The surface this nanobody covers on its target, a FeoA family protein from Alphaproteobacteria, is a patch of beta strands flanked by helices and loops. Every structure and every change in binding described here comes from computation, and none has been checked by experiment.

Target sequence: MTARICLGDTPCGFCGTIAAITVDGAHNGIPPAEIERRLLELGFVEGARVEVLHEGPVGKDPIAVRVDNATIALRRREAMSILVV

Starting nanobody: EVQLVESGGGLVQAGDSLRLSCTASGRISSSSAMAWFRQAPGKEREFVSVIIRSIGFTDYADSVRGRFSISADSAKNTVYLQMNSLKPEDTAVYYCAVAREPSNLSVKAEEDYDHWGQGTQVTVSS

The two are predicted to dock like this:
């Protein structure tokens, strides 16, 4: 039984699987649909494996995340749109 | 307030190497993106490379991948662009830029960069 959590709330070293993309607000003036599209282009799709590799020293932000074979830089507030199990 | 100064540009021949430097005045967080852009005559400014030191992240435009390498010296507040196997198509003014809250959602668009250097000319002749 695996509870779904936000990737933005996960610690460095977390490994999991993407369950859903749920964008509920704009970021820096970018509409939710466009944020979702960009996340999908970067490889954040249901079923993809993710790993939090590194985090910055202030606020544990930004994070370096491996998704499949790509390393992606995200802000934790952006990673809140990515649900994982 | 941050000021960026590029150096290392010049005239070289195809196949040569150059190393550009960008030194920041003032404090730049290791979590900021430091990037290189370039603008050829008559063309739009385009992304070249980016580094986010705190998470070990680097990325490159496809046109330079494998030939250019970005690195940083945190002790000197300096970022470098090593340009190998230069081609006439690399001729451009190269600009250093900083974004304070970077992510892959925004690191390749010039609109997301807060501070810019004045540029250094790189000319690659045949």
């Amino acid at each position: 039984m695996t509870a779904r959590i936000c990737l933005g709330d996960t610690p460095c070293g977390f490994c999991g699987t993407i369950a859903a993309i749920t964008v509920d607000g704009a970021h820096n003036g970018i509409p939710p649909a466009e944020i979702e599209r960009r996340l999908l282009e970067l490889g954040f799709v249901e079923g993809a494996r993710v790993e939090v590799l590194h985090e910055g020293p202030v606020g544990k932000d930004p994070i370096a995340v491996r998704v499949d074979n790509a390393t992606i830089a995200l802000r934790r507030r952006e990673a809140m749109s990515i649900l994982v199990v | 307030e941050v000021q960026l100064v590029e150096s290392g540009g010049g005239l070289v021949q195809a196949g040569d190497s150059l190393r550009l430097s960008c030194t920041a005045s003032g404090r730049i967080s290791s979590s900021s993106a430091m990037a290189w852009f370039r603008q050829a005559p008559g063309k739009e400014r385009e992304f070249v490379s980016v580094i986010i030191r705190s998470i070990g992240f680097t990325d490159y435009a496809d046109s330079v991948r494998g030939r250019f390498s970005i690195s940083a010296d945190s002790a000197k507040n300096t970022v470098y662009l090593q340009m190998n196997s230069l081609k006439p198509e690399d001729t451009a003014v190269y600009y250093c830029a900083v974004a304070r809250e970077p992510s892959n959602l925004s690191v390749k668009a010039e609109e997301d960069y807060d501070h810019w250097g004045q540029g250094t000319q790189v000319t690659v002749s045949s």

Numbering runs sequentially along each chain rather than following an antibody scheme. Residues belong to the binder unless marked as the target's. Each variant is compared with the working design, the best so far.

## Variant 1

Problem: Do serine 103 to lysine and asparagine 104 to valine make the binder stick better?

Solution: No, predicted binding stays roughly where it was, and neither is kept. In CDR3, Lys103 trades a hydrogen bond to target Glu78 for contact with target Asn28. Val104 loses the hydrogen bonds to target Ala73 but lies along target Ala73, Leu74 and Arg75, which may compensate.

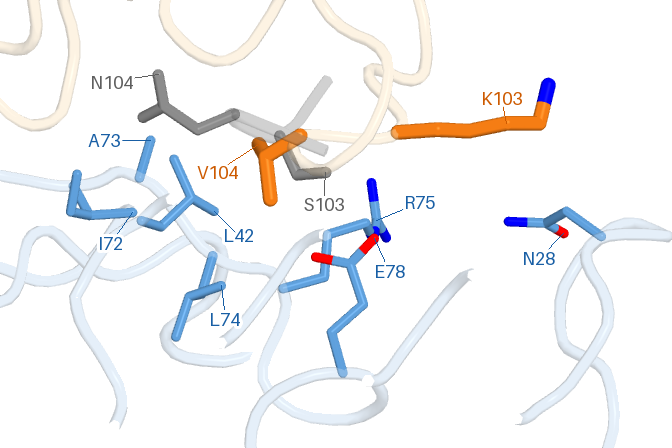
Serine 103 to lysine and asparagine 104 to valine near target Asn28, Ala73 and Glu78, with old side chains gray, new ones orange and target residues blue. Dashes in these pictures mark polar contacts in a single prediction; the description keeps to bonds found in a majority of the models.

## Variant 2

Problem: Say we mutate serine 31 to threonine. Gain, loss, or no real change?

Solution: A predicted loss. Ser31, in CDR1, hydrogen-bonds to the backbone of target Asp61. The variant cannot be placed reliably, so the cause is unclear.

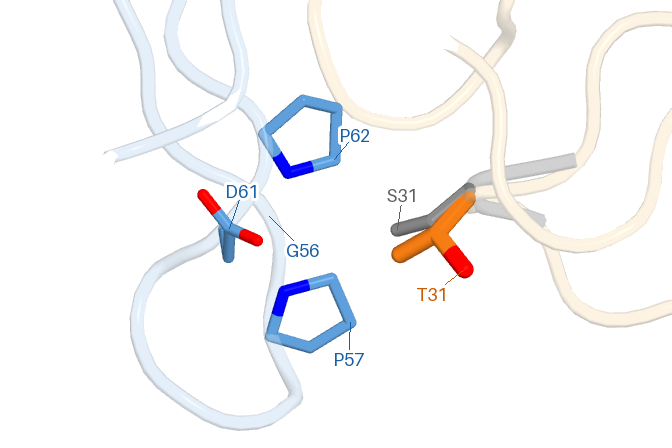
Serine 31 to threonine, overlaid on the earlier pose, near target Asp61 and Pro62.

## Variant 3

Problem: Does pairing phenylalanine 57 to leucine with leucine 105 to glutamate improve binding, or is it a liability?

Solution: It's a predicted liability. Phe57 rests on target Thr71 and Ala73, and Leu105 on target Arg38, Leu39 and Glu78. No dependable pose emerges for the variant. Glutamate might repel target Glu78, but neither mutation is tested alone.

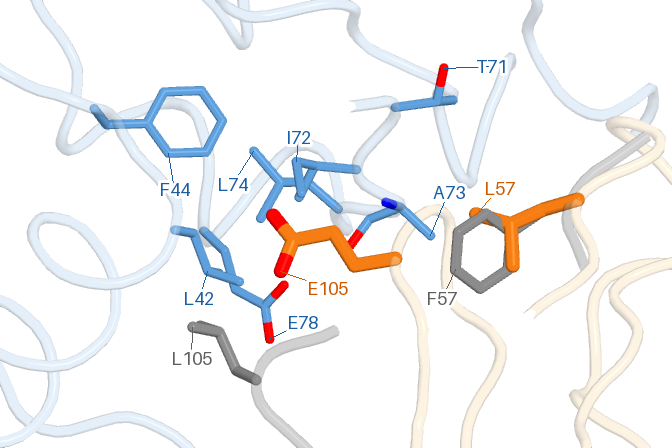
Phenylalanine 57 to leucine and leucine 105 to glutamate, overlaid on the earlier pose, near target Thr71, Ala73 and Glu78.

## Variant 4

Problem: Summarise the binding consequence of serine 106 to histidine.

Solution: Greatly enhanced predicted binding, and the mutation is kept. Ser106 has no lasting contact, whereas the histidine ring lies against target Ala70 and Ile72, probably covering nonpolar strand surface that serine cannot reach. The binder also shifts, bringing Ile52 onto target Pro62 and moving Phe57 from target Ala73 to Ala64.

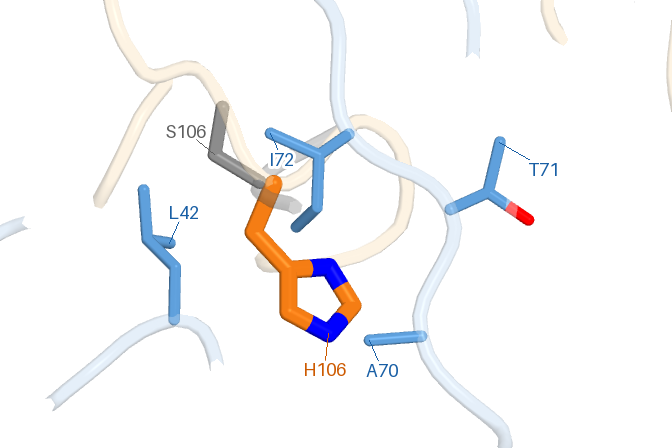
Serine 106 to histidine near target Ala70 and Ile72, with the old binder overlaid on the new pose.

## Variant 5

Problem: Do phenylalanine 57 to leucine and proline 102 to valine give a tighter or a looser binder?

Solution: Tighter, by prediction, and both are kept. Position 57 leaves target Ala64 and Thr71 for target His54. Val102 retains contact with target Pro62 and a hydrogen bond to target Arg75, and adds target Ala73. These contacts apparently outweigh losses elsewhere, including Ile52's, though the credit cannot be divided.

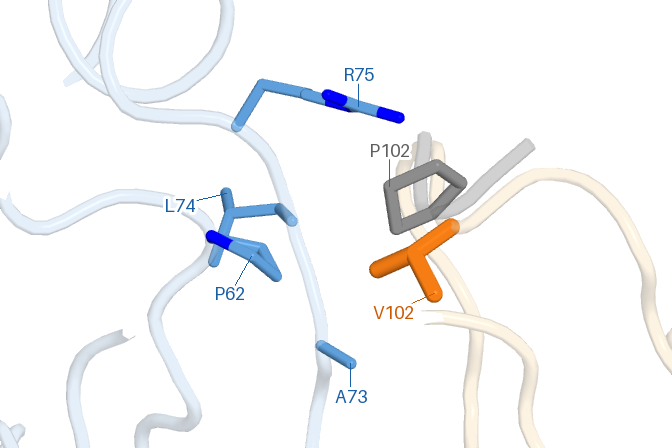
Proline 102 to valine near target Pro62, Ala73 and Arg75.

## Variant 6

Problem: Is the binder worse after leucine 105 to glycine?

Solution: Yes, it is predicted to bind far worse. Leu105 now shares a backbone hydrogen bond with target Ala73. Glycine could make that bond too, but its flexibility may loosen the loop; the variant's pose is too uncertain to tell.

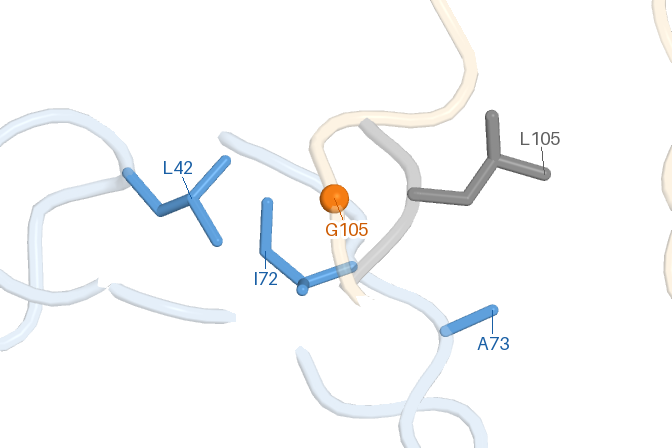
Leucine 105 to glycine near target Leu42, Ile72 and Ala73.

## Variant 7

Problem: Does glutamate 101 to glutamine make the binder stick better?

Solution: No, it makes predicted binding much worse. Glu101 only grazes target Arg75, and Gln101 has no stable contact. Losing a charge attraction may matter, but the contacts do not explain so large a drop.

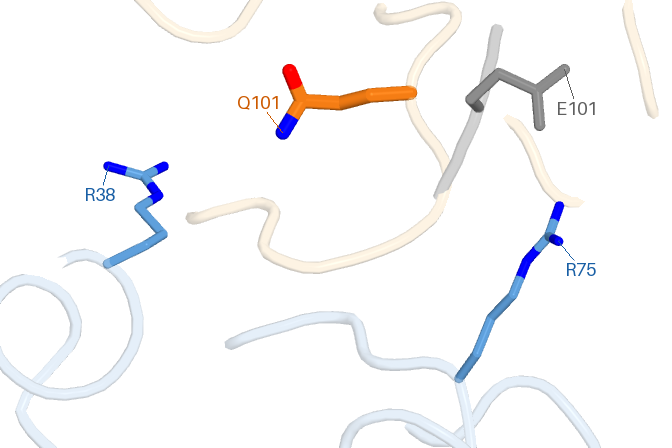
Glutamate 101 to glutamine near target Arg38 and Arg75.

## Variant 8

Problem: Say we introduce isoleucine 55 to tyrosine and leucine 57 to isoleucine. Gain, loss, or no real change?

Solution: A large predicted loss. Tyr55 lacks Ile55's backbone hydrogen bond to target His54, and Ile57 moves from that histidine to target Thr71, Ile72 and Ala73. The binder shifts, and Val102 loses target Pro62 and Ala73. Either new shape could be unseating CDR2.

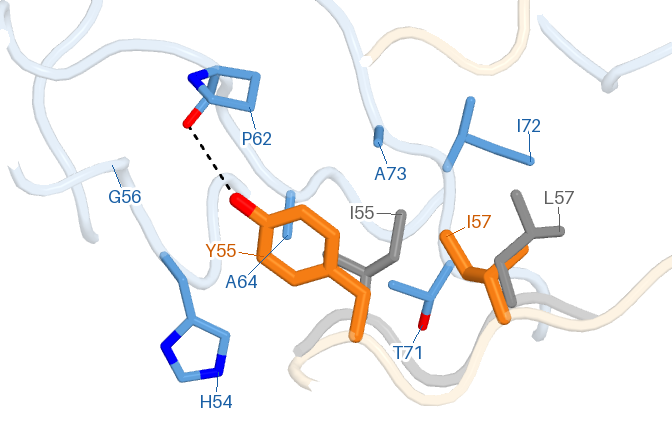
Isoleucine 55 to tyrosine and leucine 57 to isoleucine near target His54 and Thr71, with the old binder overlaid on the new pose.

## Variant 9

Problem: Does serine 54 to asparagine with isoleucine 55 to proline improve binding, or is it a liability?

Solution: It's a severe predicted liability. Ser54 merely brushes the target, but Ile55 nestles against target His54, Glu55, Pro62 and Ala64. Proline constrains the backbone and lacks an amide hydrogen, which could disrupt that fit, although no reliable pose is available to show it.

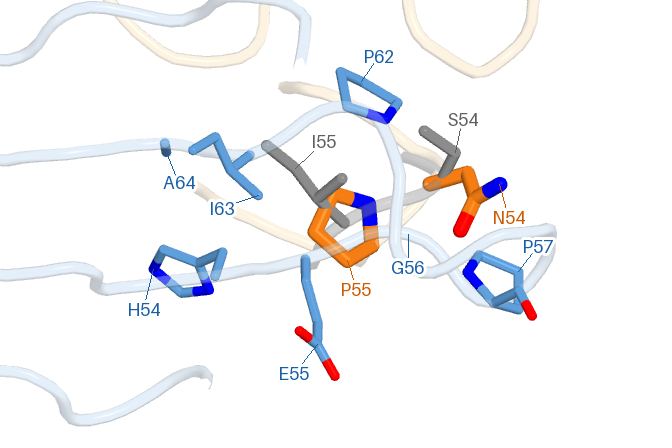
Serine 54 to asparagine and isoleucine 55 to proline, overlaid on the earlier pose, near target His54 and Pro62.

## Variant 10

Problem: Summarise the binding consequence of glycine 56 to aspartate with asparagine 104 to leucine.

Solution: Enhanced predicted binding, and both join the working design. Position 56 still only skims target His54. Leu104 preserves the backbone hydrogen bonds to target Arg38, Ala73 and Glu78 while adding packing against target Arg38, Leu39 and Leu74. Leucine plausibly suits this leucine-lined pocket better than a polar amide does, though Asp56 may contribute.

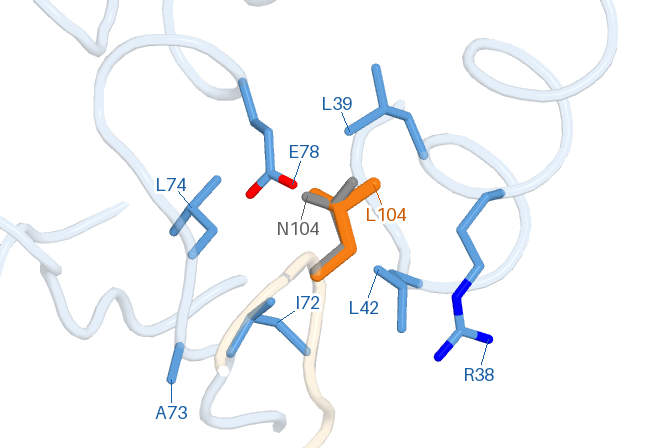
Asparagine 104 to leucine near target Leu39, Leu42 and Leu74.

## Variant 11

Problem: Relative to the working design, is a variant with leucine 57 to phenylalanine and valine 102 to proline tighter or looser?

Solution: Far looser, as modelled. Phe57 leaves target His54 for target Thr71, Ile72 and Ala73, while Pro102 loses valine's packing. The shifted pose breaks the backbone hydrogen bonds from Ile55 to target His54 and from Leu104 to target Arg38. This reversal agrees with variant 5.

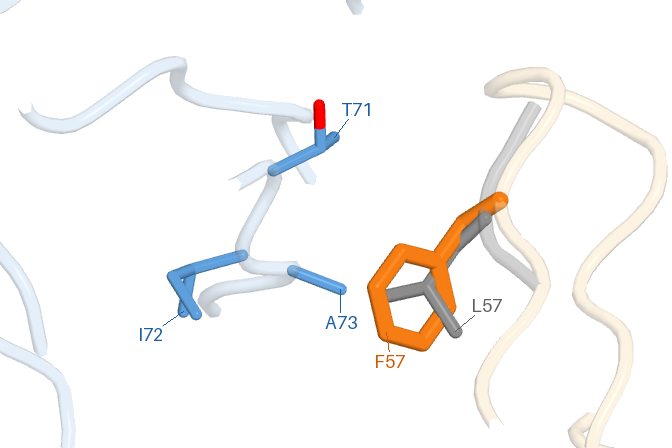
Leucine 57 to phenylalanine near target Thr71, Ile72 and Ala73, with the old binder overlaid on the new pose.

## Variant 12

Problem: Is the binder worse after arginine 100 to leucine?

Solution: No, it is expected to bind about the same. Neither side chain holds a contact with the target, which probably explains the tolerance. Arg100 stays.

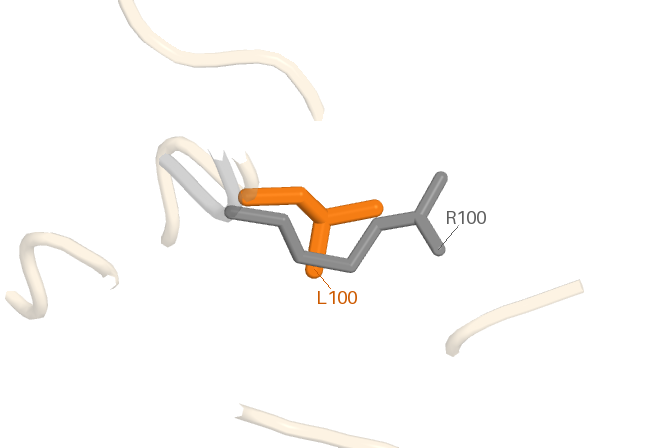
Arginine 100 to leucine, with no target residue close enough to draw.

## Variant 13

Problem: Do serine 31 to asparagine and leucine 105 to tryptophan make the binder stick better?

Solution: No, computed binding is much worse. Asn31 has less contact with target Pro62. Trp105 keeps the backbone bond to target Ala73 but no longer packs against it. Val102 loses its hydrogen bond to target Arg75, and Leu104 loses target Leu39, suggesting that the bulky ring disturbs CDR3, though Asn31 may share the blame.

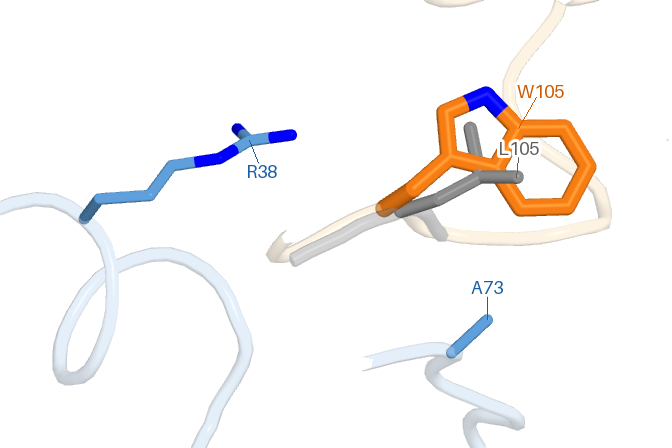
Leucine 105 to tryptophan near target Arg38 and Ala73.

## Variant 14

Problem: Say we introduce aspartate 56 to histidine and leucine 104 to tyrosine. Gain, loss, or no real change?

Solution: A predicted loss. His56 settles against target His54 as the binder shifts and Ile55 and Leu57 lose interactions there. Tyr104 lies on target Pro62, Ala73, Leu74 and Arg75, without leucine's backbone hydrogen bonds. Its ring may be too large for the pocket, but His56 could also drive the shift.

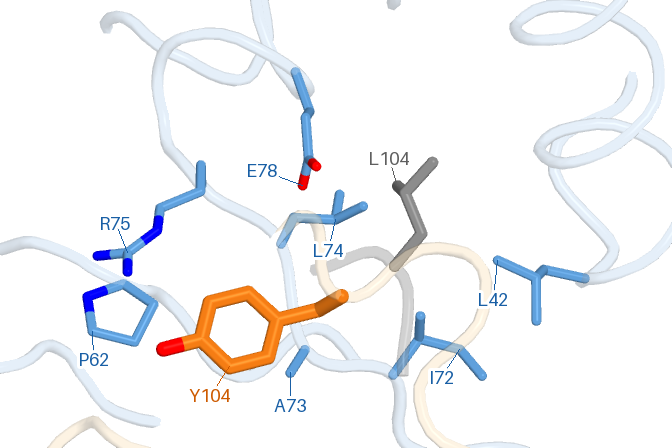
Leucine 104 to tyrosine near target Leu42, Pro62 and Arg75.

## Variant 15

Problem: Does leucine 104 to alanine improve binding, or is it a liability?

Solution: It's a predicted liability. Ala104 keeps backbone bonds to target Ala73 and Glu78, but loses the one to target Arg38 and no longer reaches target Leu39, Leu42 or Leu74. This single mutation isolates leucine's value, which probably lies in filling the pocket.

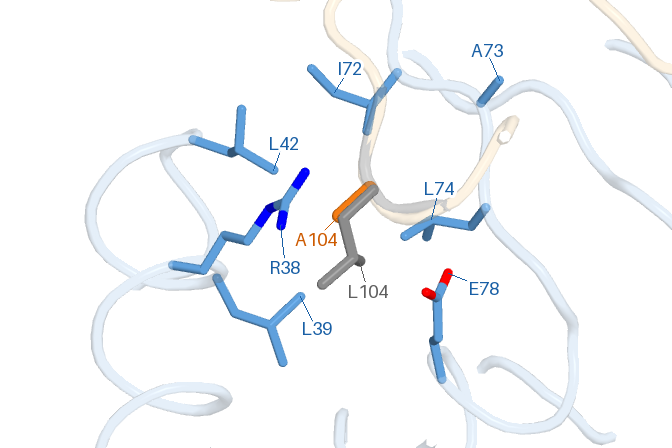
Leucine 104 to alanine near target Leu39, Leu42 and Leu74.

## Variant 16

Problem: Summarise the binding consequence of serine 31 to tyrosine.

Solution: Essentially unaltered predicted binding, so Ser31 stays. Both residues touch target Pro62, and the ring finds no additional partner. Val102 loses its hydrogen bond to target Arg75 at no evident cost.

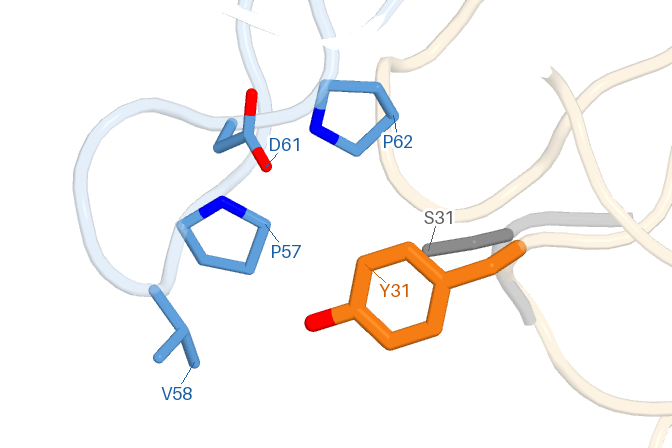
Serine 31 to tyrosine near target Asp61 and Pro62.

## Variant 17

Problem: Do leucine 57 to phenylalanine and glutamate 110 to alanine give a tighter or a looser binder?

Solution: Much looser, by prediction. Phe57 again moves to target Thr71, Ile72 and Ala73, and the shift costs Ile55 and Leu104 backbone hydrogen bonds. Position 110 has no persistent contact either way, so the resemblance to variant 11 implicates phenylalanine without isolating it.

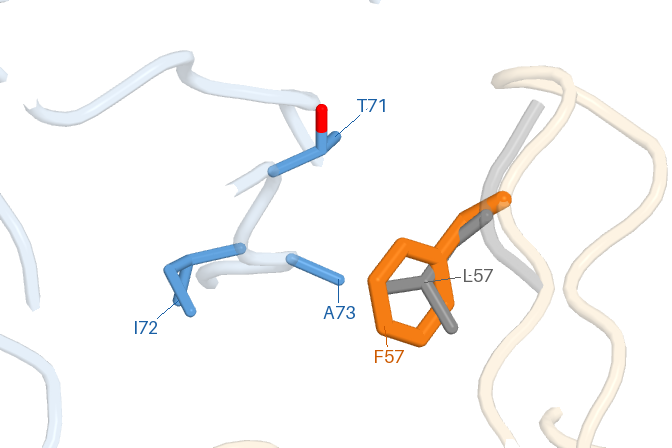
Leucine 57 to phenylalanine beside target Thr71, Ile72 and Ala73, with the old binder overlaid on the new pose.

## Variant 18

Problem: Is the binder worse after serine 31 to arginine?

Solution: No, predicted binding is about the same, and Ser31 stays. Arg31 maintains contact with target Pro62. It nears the like charge of target Arg75, apparently without a net penalty.

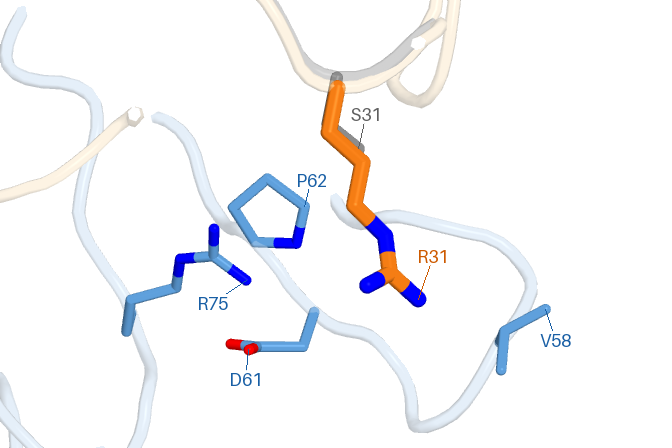
Serine 31 to arginine near target Pro62 and Arg75.

## What the target wants

The best design comes from variant 10 and is predicted to bind far better than the start, with a confidently modelled interface. It carries glycine 56 to aspartate, phenylalanine 57 to leucine, proline 102 to valine, asparagine 104 to leucine and serine 106 to histidine.

Final sequence: EVQLVESGGGLVQAGDSLRLSCTASGRISSSSAMAWFRQAPGKEREFVSVIIRSIDLTDYADSVRGRFSISADSAKNTVYLQMNSLKPEDTAVYYCAVAREVSLLHVKAEEDYDHWGQGTQVTVSS

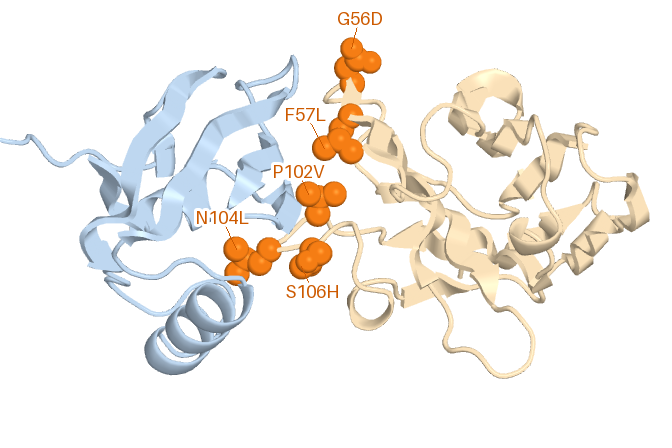
The final complex, with the target pale blue, the binder pale orange and the mutated side chains as orange spheres.

The predictions favor a CDR3 whose backbone pairs with the target's strand, through Leu104 and Leu105 at target Ala73 and Val107 at target Thr71. They favor medium-sized nonpolar side chains along it: valine at 102, leucine at 105, and leucine at 104 among target Leu39, Leu42 and Leu74. A histidine at 106 covers target Ala70 and Ile72. Around this core, Ser103 hydrogen-bonds to target Glu78, Asp112 forms a salt bridge with target Arg38, and Glu101 is best left acidic. In CDR2, they favor the aliphatic pair Ile55 and Leu57 against target His54.

Position 100 tolerates leucine, and position 31 tolerates tyrosine or arginine, although threonine fares worse there in the starting design. The predictions argue against shrinking 104 or 105 and, less certainly because the mutations come in pairs, against proline at 55, glutamate at 105, and aromatic rings at 55, 57, 104 or 105.